# Mutating an antibody Fv against COX assembly mitochondrial protein

Our target was the COX assembly mitochondrial protein from Mesangiospermae.

Target sequence: MCAEIIEEFQKCHLDHPIAKFFGECTELKIKLDRCFRQEKAVKRKANFEQSKKLKERLLAMRKETAETES

Starting Fv, with heavy chain (HC) and light chain (LC) each numbered sequentially: VH: QVQLQESGPGLVKPSETLSVTCTVSGGSDDFWSQYYGWIRQPPGKGLEWIGSIYFAVLIDYNPSLKSRVTISVDTSKNQFSLKLSSVTAADTAVYYCARLTVKYDPDNPKDVAPGFAHWGQGTLVTVSS VL: DIQMTQSPSTLSASVGDSVTITCRASQSVDNALAWYQQKPGKAPKLLIYKASILHSGVPSRFSGSGSGTEFTLTISSLQPDDFATYYCQQLYDLPLTFGQGTKLEIK

This is the structural model for those sequences.
Amino acid sequence: MCAEIIEEFQKCHLDHPIAKFFGECTELKIKLDRCFRQEKAVKRKANFEQSKKLKERLLAMRKETAETES
Amino acid sequence: QVQLQESGPGLVKPSETLSVTCTVSGGSDDFWSQYYGWIRQPPGKGLEWIGSIYFAVLIDYNPSLKSRVTISVDTSKNQFSLKLSSVTAADTAVYYCARLTVKYDPDNPKDVAPGFAHWGQGTLVTVSS
Amino acid sequence: DIQMTQSPSTLSASVGDSVTITCRASQSVDNALAWYQQKPGKAPKLLIYKASILHSGVPSRFSGSGSGTEFTLTISSLQPDDFATYYCQQLYDLPLTFGQGTKLEIK
């Protein structure tokens, strides 16, 4: 969950003019980047598991249909 | 090589909402880590910064438009969008999306005053009178 | 808001000339200034950032100088391709603001 890091980053932005901001808040940028990468990895794993379950269900339905028609 | 492309309806009626989407493709960095802006240009006139989004979570608006403008992001599609409500003929313009180049100066590697190095080709949105 | 004022509004010159365009800020922007070139029907093209640093791929006949409130873009030995409109932009503080533009025309 990245909500706390996002809030800290937003507060840091308010404390610095735009020209200086890009060189400030570096540790928070690193934390945000890591957090977003973790969220992406979690979503990718969930999508893979859901796709795997769907494939297994489709194969089971195919086998059931073939056995009924034979 | 990063590419930006604007899309959306080219004609909007007065008092309605103008909507433009920027799709970002290419490049080696993740979409969320970049600074993106919306800039518009009325025909024959100068450039006006509308707002920006940074790290997918920092949104800033031009105060002159803040009551009417919304910028949103869809990181799953590498897209960010502009909505401008209650439009008038004064909102007729070419709308550009652009990305800042983040580049460290060897003499001053944390200097963060870059420029907008990557632009979409722009999309004209006309508010019919 | 930081206002950016360019001069001149229009500049006529010949191929081979050297020209200077000035940009003034209503308050200090340190070196957070960019210059852009724009041709009709095209998006702006970044020339200079941080007041004096040449963007990749931009010919060395373009140079920028200044800090604080006064900035110049100099184009030496003008080429046919350089006839365009030029904008400065400050990136020091929000709202980000552009100069009104300088149209460089062929004499």

Every structure and binding effect here came from computation rather than measurement.

## 1. HC isoleucine 59 to threonine

Predicted binding after changing HC isoleucine 59 to threonine was stronger, and this mutant became the running best. Neither side chain kept in steady touch with the target, so the contacts did not explain the gain.

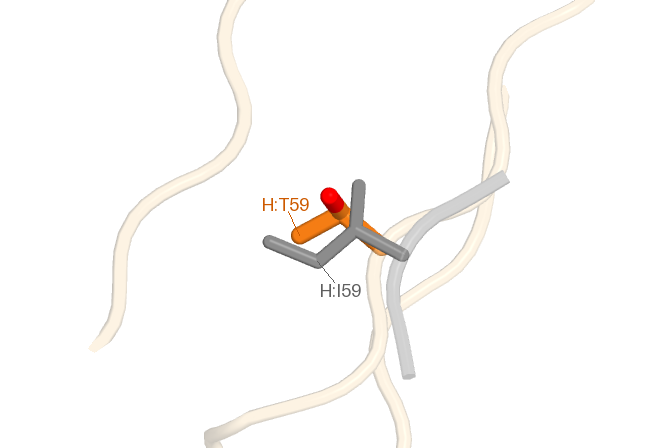
HC isoleucine 59 to threonine, with the old side chain gray and the new orange; target residues, blue in close-ups, were too distant to draw. These views use one predicted model apiece and draw its polar contacts as dashes; the text goes by what most predictions agree on, which may be fewer bonds.

## 2. HC aspartate 60 to serine

The HC aspartate 60 to serine mutant was expected to bind less tightly than the running best. The aspartate had rested against target His13 and hydrogen-bonded to it, whereas serine found no lasting partner. Serine was probably too short to stand in for the carboxylate, so aspartate stayed.

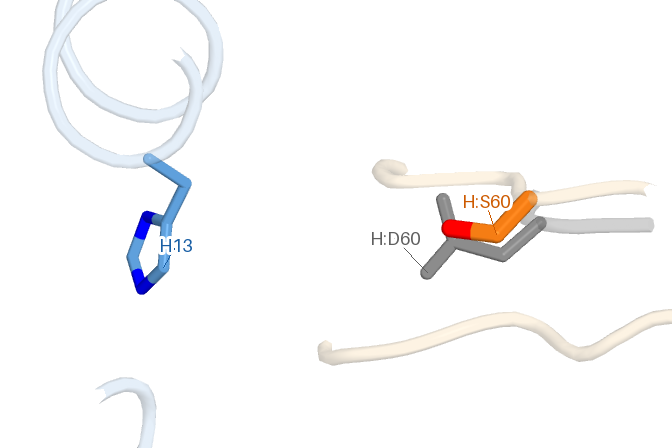
HC aspartate 60 to serine, beside target His13.

## 3. LC tyrosine 92 to arginine

With LC tyrosine 92 changed to arginine, the antibody performed worse than the running best in the prediction. Tyrosine had lain against target Pro17 and Ala19, its backbone hydrogen-bonded to that of target Ile18 and Ala19. Arginine only grazed target Pro17 and Ile18, and HC Asp60 lost its bond to target His13. A flexible, charged side chain apparently seated this loop less well than a ring.

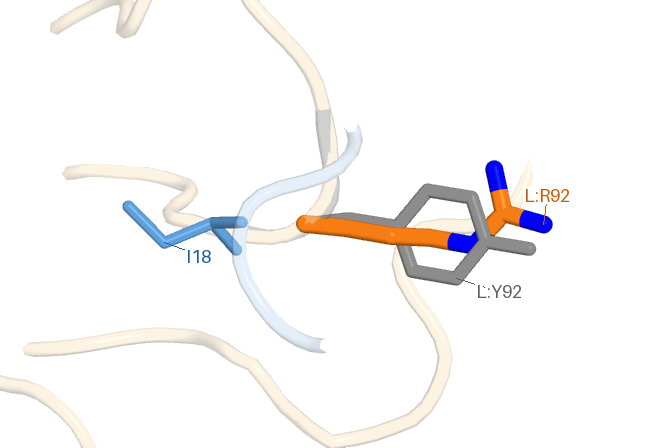
LC tyrosine 92 to arginine near target Ile18, with the old binder overlaid on the new pose.

## 4. HC valine 57 to tyrosine, leucine 58 to serine and valine 102 to isoleucine

These three mutations together gave what was probably a worse binder, by the calculation. Beforehand, HC Val57 had touched target Ile6, HC Val102 had touched target Phe22, and HC Leu58 had nestled among target Phe9, Gln10, His13 and Phe21. The mutant could not be placed reliably on the target. Lost leucine packing or crowding by the larger residues were plausible causes, but no single mutation could be blamed.

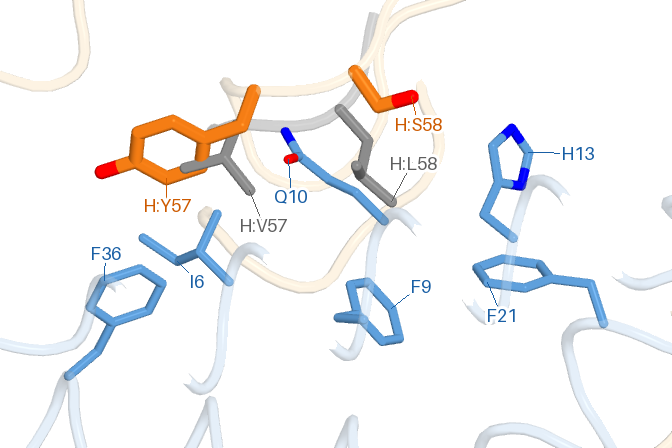
HC valine 57 to tyrosine and leucine 58 to serine, with target Ile6, Phe9, Gln10, His13, Phe21 and Phe36.

## 5. HC phenylalanine 55 to tyrosine

Had HC phenylalanine 55 to tyrosine been adopted, the prediction was that the target would be held about equally tightly. Both rings lay against target Phe9, Lys29, Leu32, Asp33 and Phe36. Tyrosine added a hydrogen bond to target Asp33, while HC Trp32 lost contact with target Arg37. Those changes may have cancelled, and the running best stood.

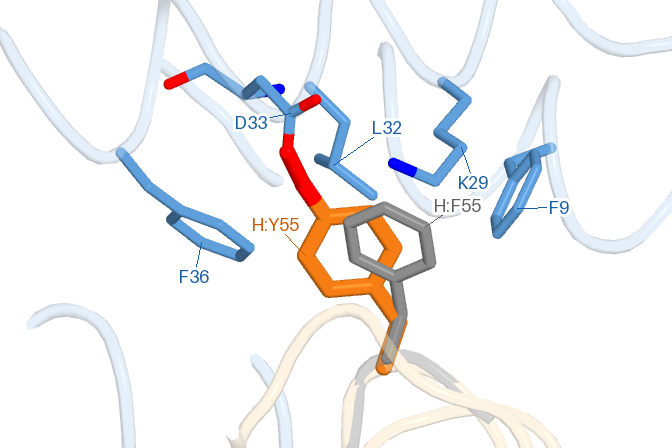
HC phenylalanine 55 to tyrosine among target Phe9, Lys29, Leu32, Asp33 and Phe36, with the old binder overlaid on the new pose.

## 6. HC aspartate 60 to methionine, HC valine 102 to leucine and LC aspartate 30 to glutamate

Computed binding after this trio was weaker. HC Leu102 still touched target Phe22, and LC Glu30 preserved a salt bridge to target Lys20. HC Met60, however, traded the hydrogen bond with target His13 for packing against target Phe21. That echoed the serine mutant and made the missing aspartate a reasonable suspect, although the three effects were not separated.

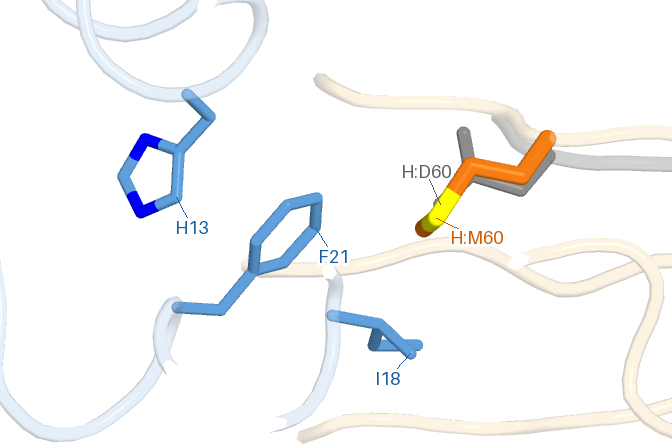
HC aspartate 60 to methionine, with target His13, Ile18 and Phe21.

## 7. LC aspartate 93 to glutamate

The LC aspartate 93 to glutamate mutant was predicted to bind less tightly than the running best. Aspartate had leaned on target Pro17, while glutamate merely brushed target Ile18. The charge was unchanged, so perhaps the longer side chain put its carboxylate somewhere less comfortable.

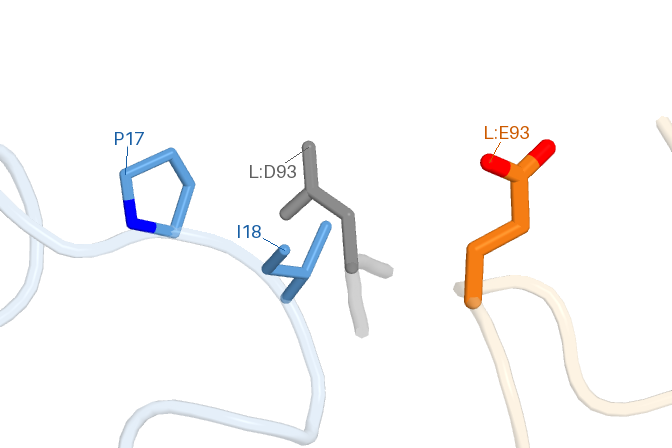
LC aspartate 93 to glutamate, beside target Pro17 and Ile18.

## 8. HC leucine 58 to glutamine

Against the target, the HC leucine 58 to glutamine form was computed to perform worse than the running best. Glutamine kept leucine's contact with target His13 but let go of target Phe9, Gln10 and Phe21. A polar amide was probably a poor substitute for a branched hydrocarbon beside those phenyl rings.

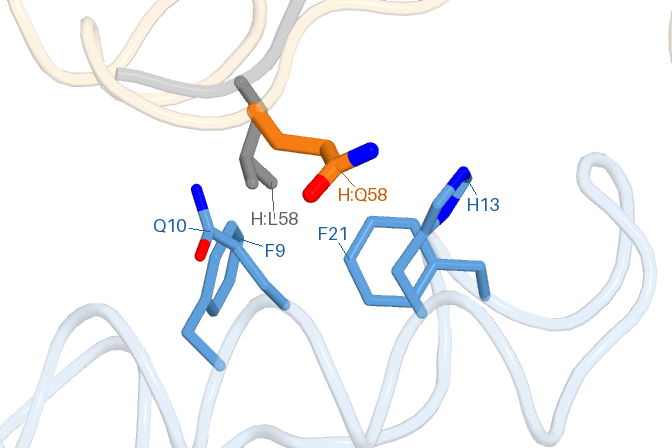
HC leucine 58 to glutamine, among target Phe9, Gln10, His13 and Phe21.

## 9. HC phenylalanine 55 to asparagine

With HC phenylalanine 55 changed to asparagine, the target was expected to be held more tightly, and this mutation joined HC Thr59 in the running best. Asparagine gave up packing against target Asp33 and Phe36 but still touched target Phe9, Lys29 and Leu32. It also hydrogen-bonded to target Lys29 and Asp33, and HC Ser33 gained a backbone hydrogen bond to that lysine.

Why might a smaller residue have helped? An amide can both donate and accept hydrogen bonds, which probably suited this oppositely charged pair. Tyrosine, remember, had bonded only to the aspartate.

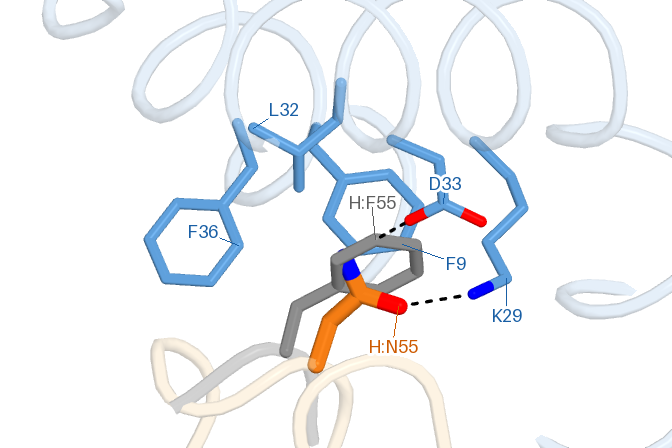
HC phenylalanine 55 to asparagine, among target Phe9, Lys29, Leu32, Asp33 and Phe36.

## 10. HC aspartate 30 to glutamate

Modelled binding after HC aspartate 30 to glutamate was about the same, so the running best did not change. Both acids formed a salt bridge with target Arg37, and glutamate also lay against it. The shared charge seemed to matter more than the extra reach.

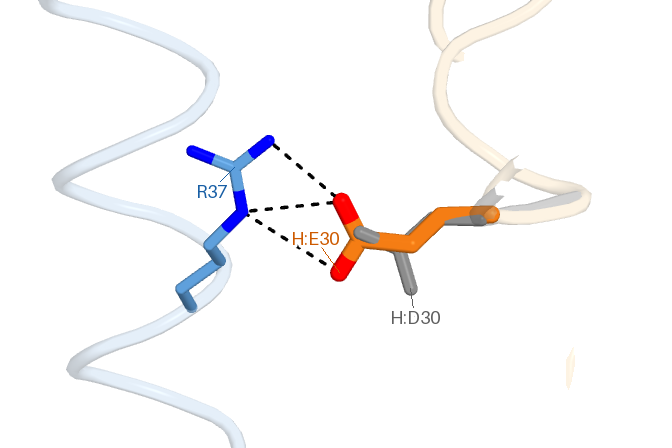
HC aspartate 30 to glutamate, beside target Arg37.

## 11. HC leucine 58 to histidine

The HC leucine 58 to histidine mutant was expected to bind more loosely than the running best. Histidine touched target Gln10 and His13 and even hydrogen-bonded to the latter. Like glutamine, though, it lost target Phe9 and Phe21. The new bond apparently could not repay that hydrophobic packing.

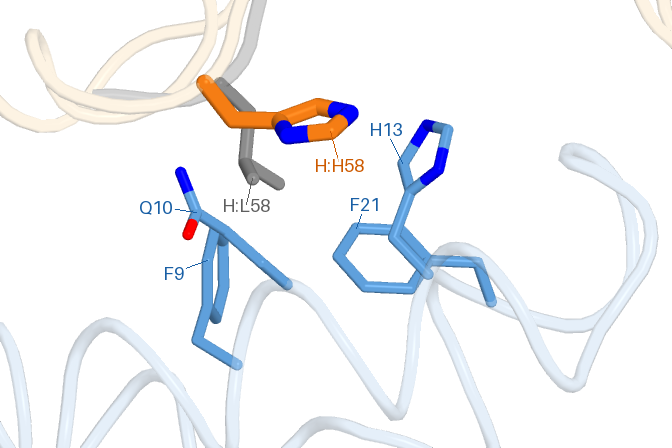
HC leucine 58 to histidine, among target Phe9, Gln10, His13 and Phe21.

## 12. HC tyrosine 35 to arginine, HC tyrosine 54 to glutamate and LC leucine 94 to arginine

This triple mutant performed far worse than the running best in the prediction. HC Tyr35 had touched target Phe22, HC Tyr54 had covered target Phe9, Phe21, Phe22 and Lys29, and LC Leu94 had met target Ile18. Afterwards, no trustworthy arrangement of the complex emerged. Putting three charges against a largely hydrophobic surface was probably costly, though each one's share remained unknown.

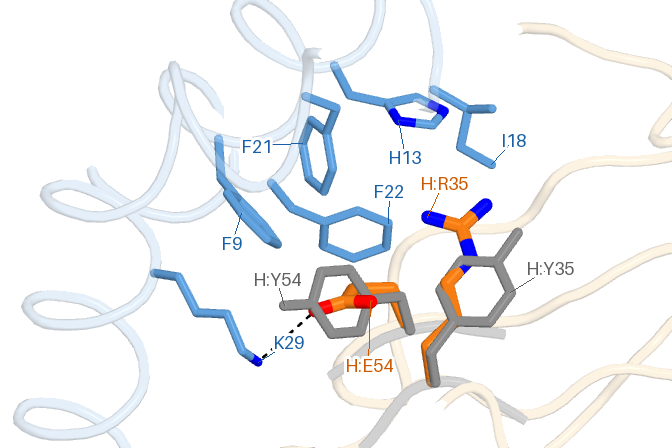
HC tyrosine 54 to glutamate and tyrosine 35 to arginine, with target Phe9, His13, Ile18, Phe21, Phe22 and Lys29.

## 13. LC aspartate 93 to phenylalanine

The computed verdict on LC aspartate 93 to phenylalanine was a probably neutral change, and it was not carried forward. The ring rested on target Pro17 as the aspartate had, suggesting that this position did not need a negative charge.

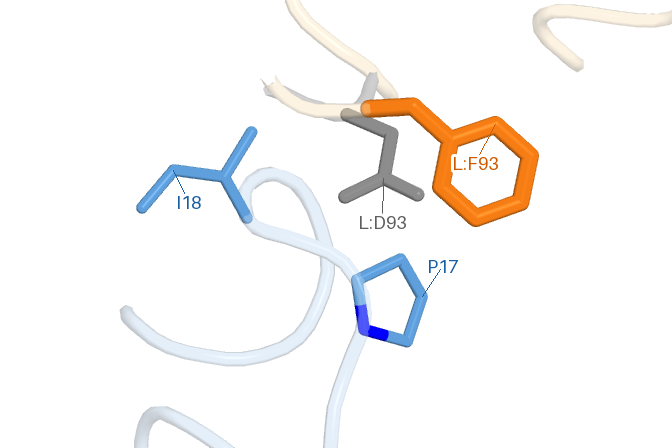
LC aspartate 93 to phenylalanine, beside target Pro17 and Ile18.

## 14. LC tyrosine 92 to phenylalanine

Had LC tyrosine 92 to phenylalanine been adopted, the predicted hold on the target would have been about equally tight. Phenylalanine preserved the packing against target Pro17 and Ala19 and the backbone bonds to target Ile18 and Ala19. Set beside the arginine mutant, this suggested that the ring was useful and the hydroxyl dispensable.

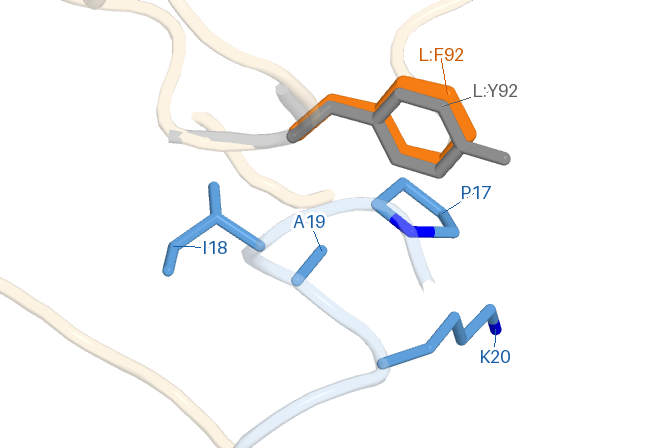
LC tyrosine 92 to phenylalanine, with target Pro17, Ile18, Ala19 and Lys20.

## 15. HC tryptophan 32 to tyrosine

Predicted binding after HC tryptophan 32 to tyrosine was weaker. Tryptophan had spanned target Phe36, Arg37 and Lys40, while tyrosine reached only the phenylalanine. HC Asp30 also lost its salt bridge to target Arg37, and packing slipped at target Lys29 and Ala19. Losing both holds on the arginine may have been the main cost.

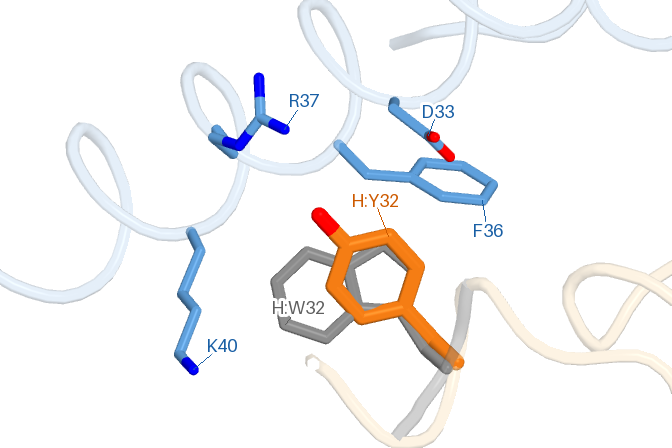
HC tryptophan 32 to tyrosine, with target Asp33, Phe36, Arg37 and Lys40.

## 16. LC aspartate 93 to serine

The LC aspartate 93 to serine mutant was expected to bind about as well as the running best, which stayed in place. Serine only skimmed target Pro17 and Ile18, so aspartate's firmer contact with the proline seemed to matter little. Losing that contact therefore could not by itself explain the earlier glutamate result.

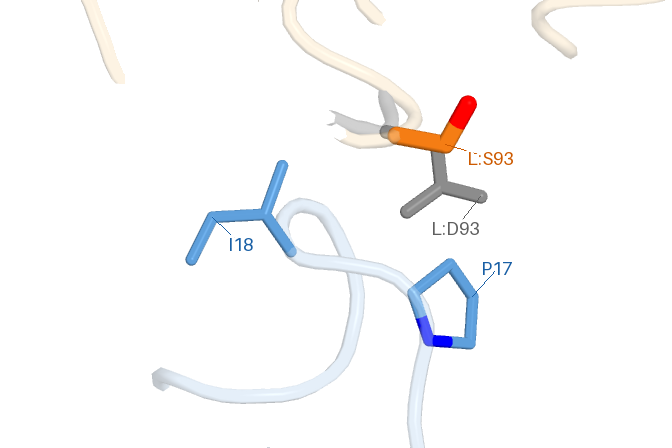
LC aspartate 93 to serine, beside target Pro17 and Ile18.

## 17. HC aspartate 30 to glutamate, HC tryptophan 32 to phenylalanine and LC leucine 96 to tryptophan

Against the target, this form was predicted to perform better than the running best, and all three mutations were kept. LC Leu96 had scarcely reached target Ile18, whereas tryptophan pressed against both target Ile18 and Phe22. HC Phe32 let go of target Lys40 but held target Phe36 and, unlike tyrosine, Arg37. HC Glu30 kept the salt bridge to that arginine and added packing.

Other contacts shifted too. HC Tyr54 exchanged target Phe9 and Lys29 for Ile18, and HC Asn55 stopped packing against the lysine, while HC Val57 picked up target Phe9 and HC Tyr35 picked up target Lys29. The new tryptophan may have filled spare hydrophobic space, but only the glutamate had been tried alone, with little effect, so the credit belonged to the combination.

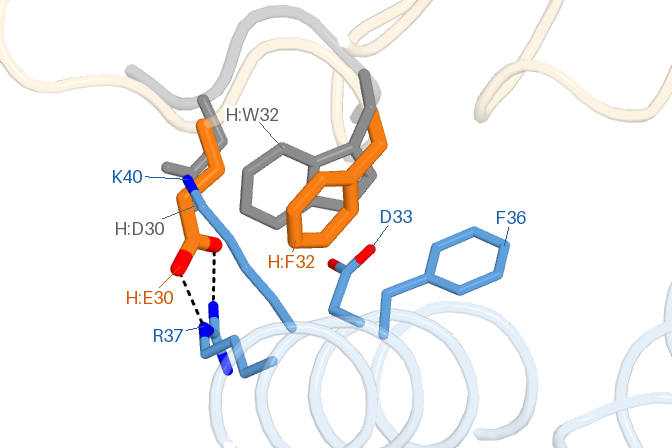
HC tryptophan 32 to phenylalanine and aspartate 30 to glutamate, with target Asp33, Phe36, Arg37 and Lys40.

## What the predictions favored

The best design overall carried HC Glu30, Phe32, Asn55 and Thr59, together with LC Trp96. It was predicted to bind far better than the start, with moderate confidence in its modelled interface.

Final sequence: VH: QVQLQESGPGLVKPSETLSVTCTVSGGSDEFFSQYYGWIRQPPGKGLEWIGSIYNAVLTDYNPSLKSRVTISVDTSKNQFSLKLSSVTAADTAVYYCARLTVKYDPDNPKDVAPGFAHWGQGTLVTVSS VL: DIQMTQSPSTLSASVGDSVTITCRASQSVDNALAWYQQKPGKAPKLLIYKASILHSGVPSRFSGSGSGTEFTLTISSLQPDDFATYYCQQLYDLPWTFGQGTKLEIK

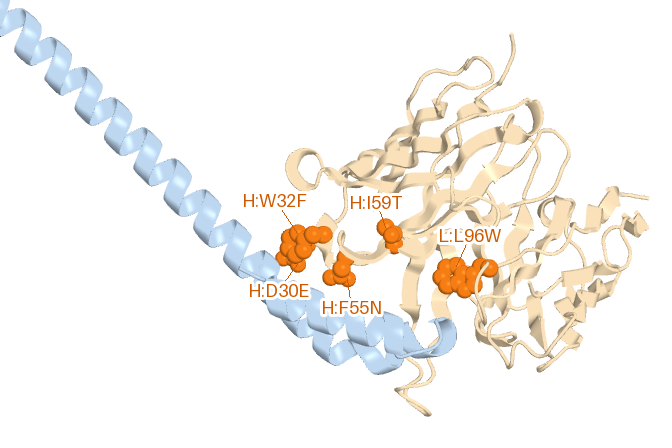
The final complex, with the target pale blue, the binder pale orange and side chains that differ from the start as orange spheres.

So what did this target want? Above all, the predictions favored aromatic and aliphatic cover for target Phe9, Ile18, Phe21 and Phe22. HC Tyr35, Tyr54, Val57 and Leu58 supplied it, along with LC Leu94 and Trp96, while HC Leu100, Val102, Val112 and Pro114 gathered around target Phe22.

Around that patch, they favored matched polar partners: asparagine at HC 55 for target Lys29 and Asp33, aspartate at HC 60 for target His13, and either acid at HC 30 for target Arg37. They also favored a ring at LC 92, a ring at HC 32 that reached both target Phe36 and Arg37, and, for no visible reason, threonine at HC 59.

The changes to avoid, by these predictions, were polar replacements for HC Leu58, loss of HC Asp60, tyrosine at HC 32, arginine at LC 92, glutamate at LC 93 and, most of all, several new charges against the hydrophobic patch.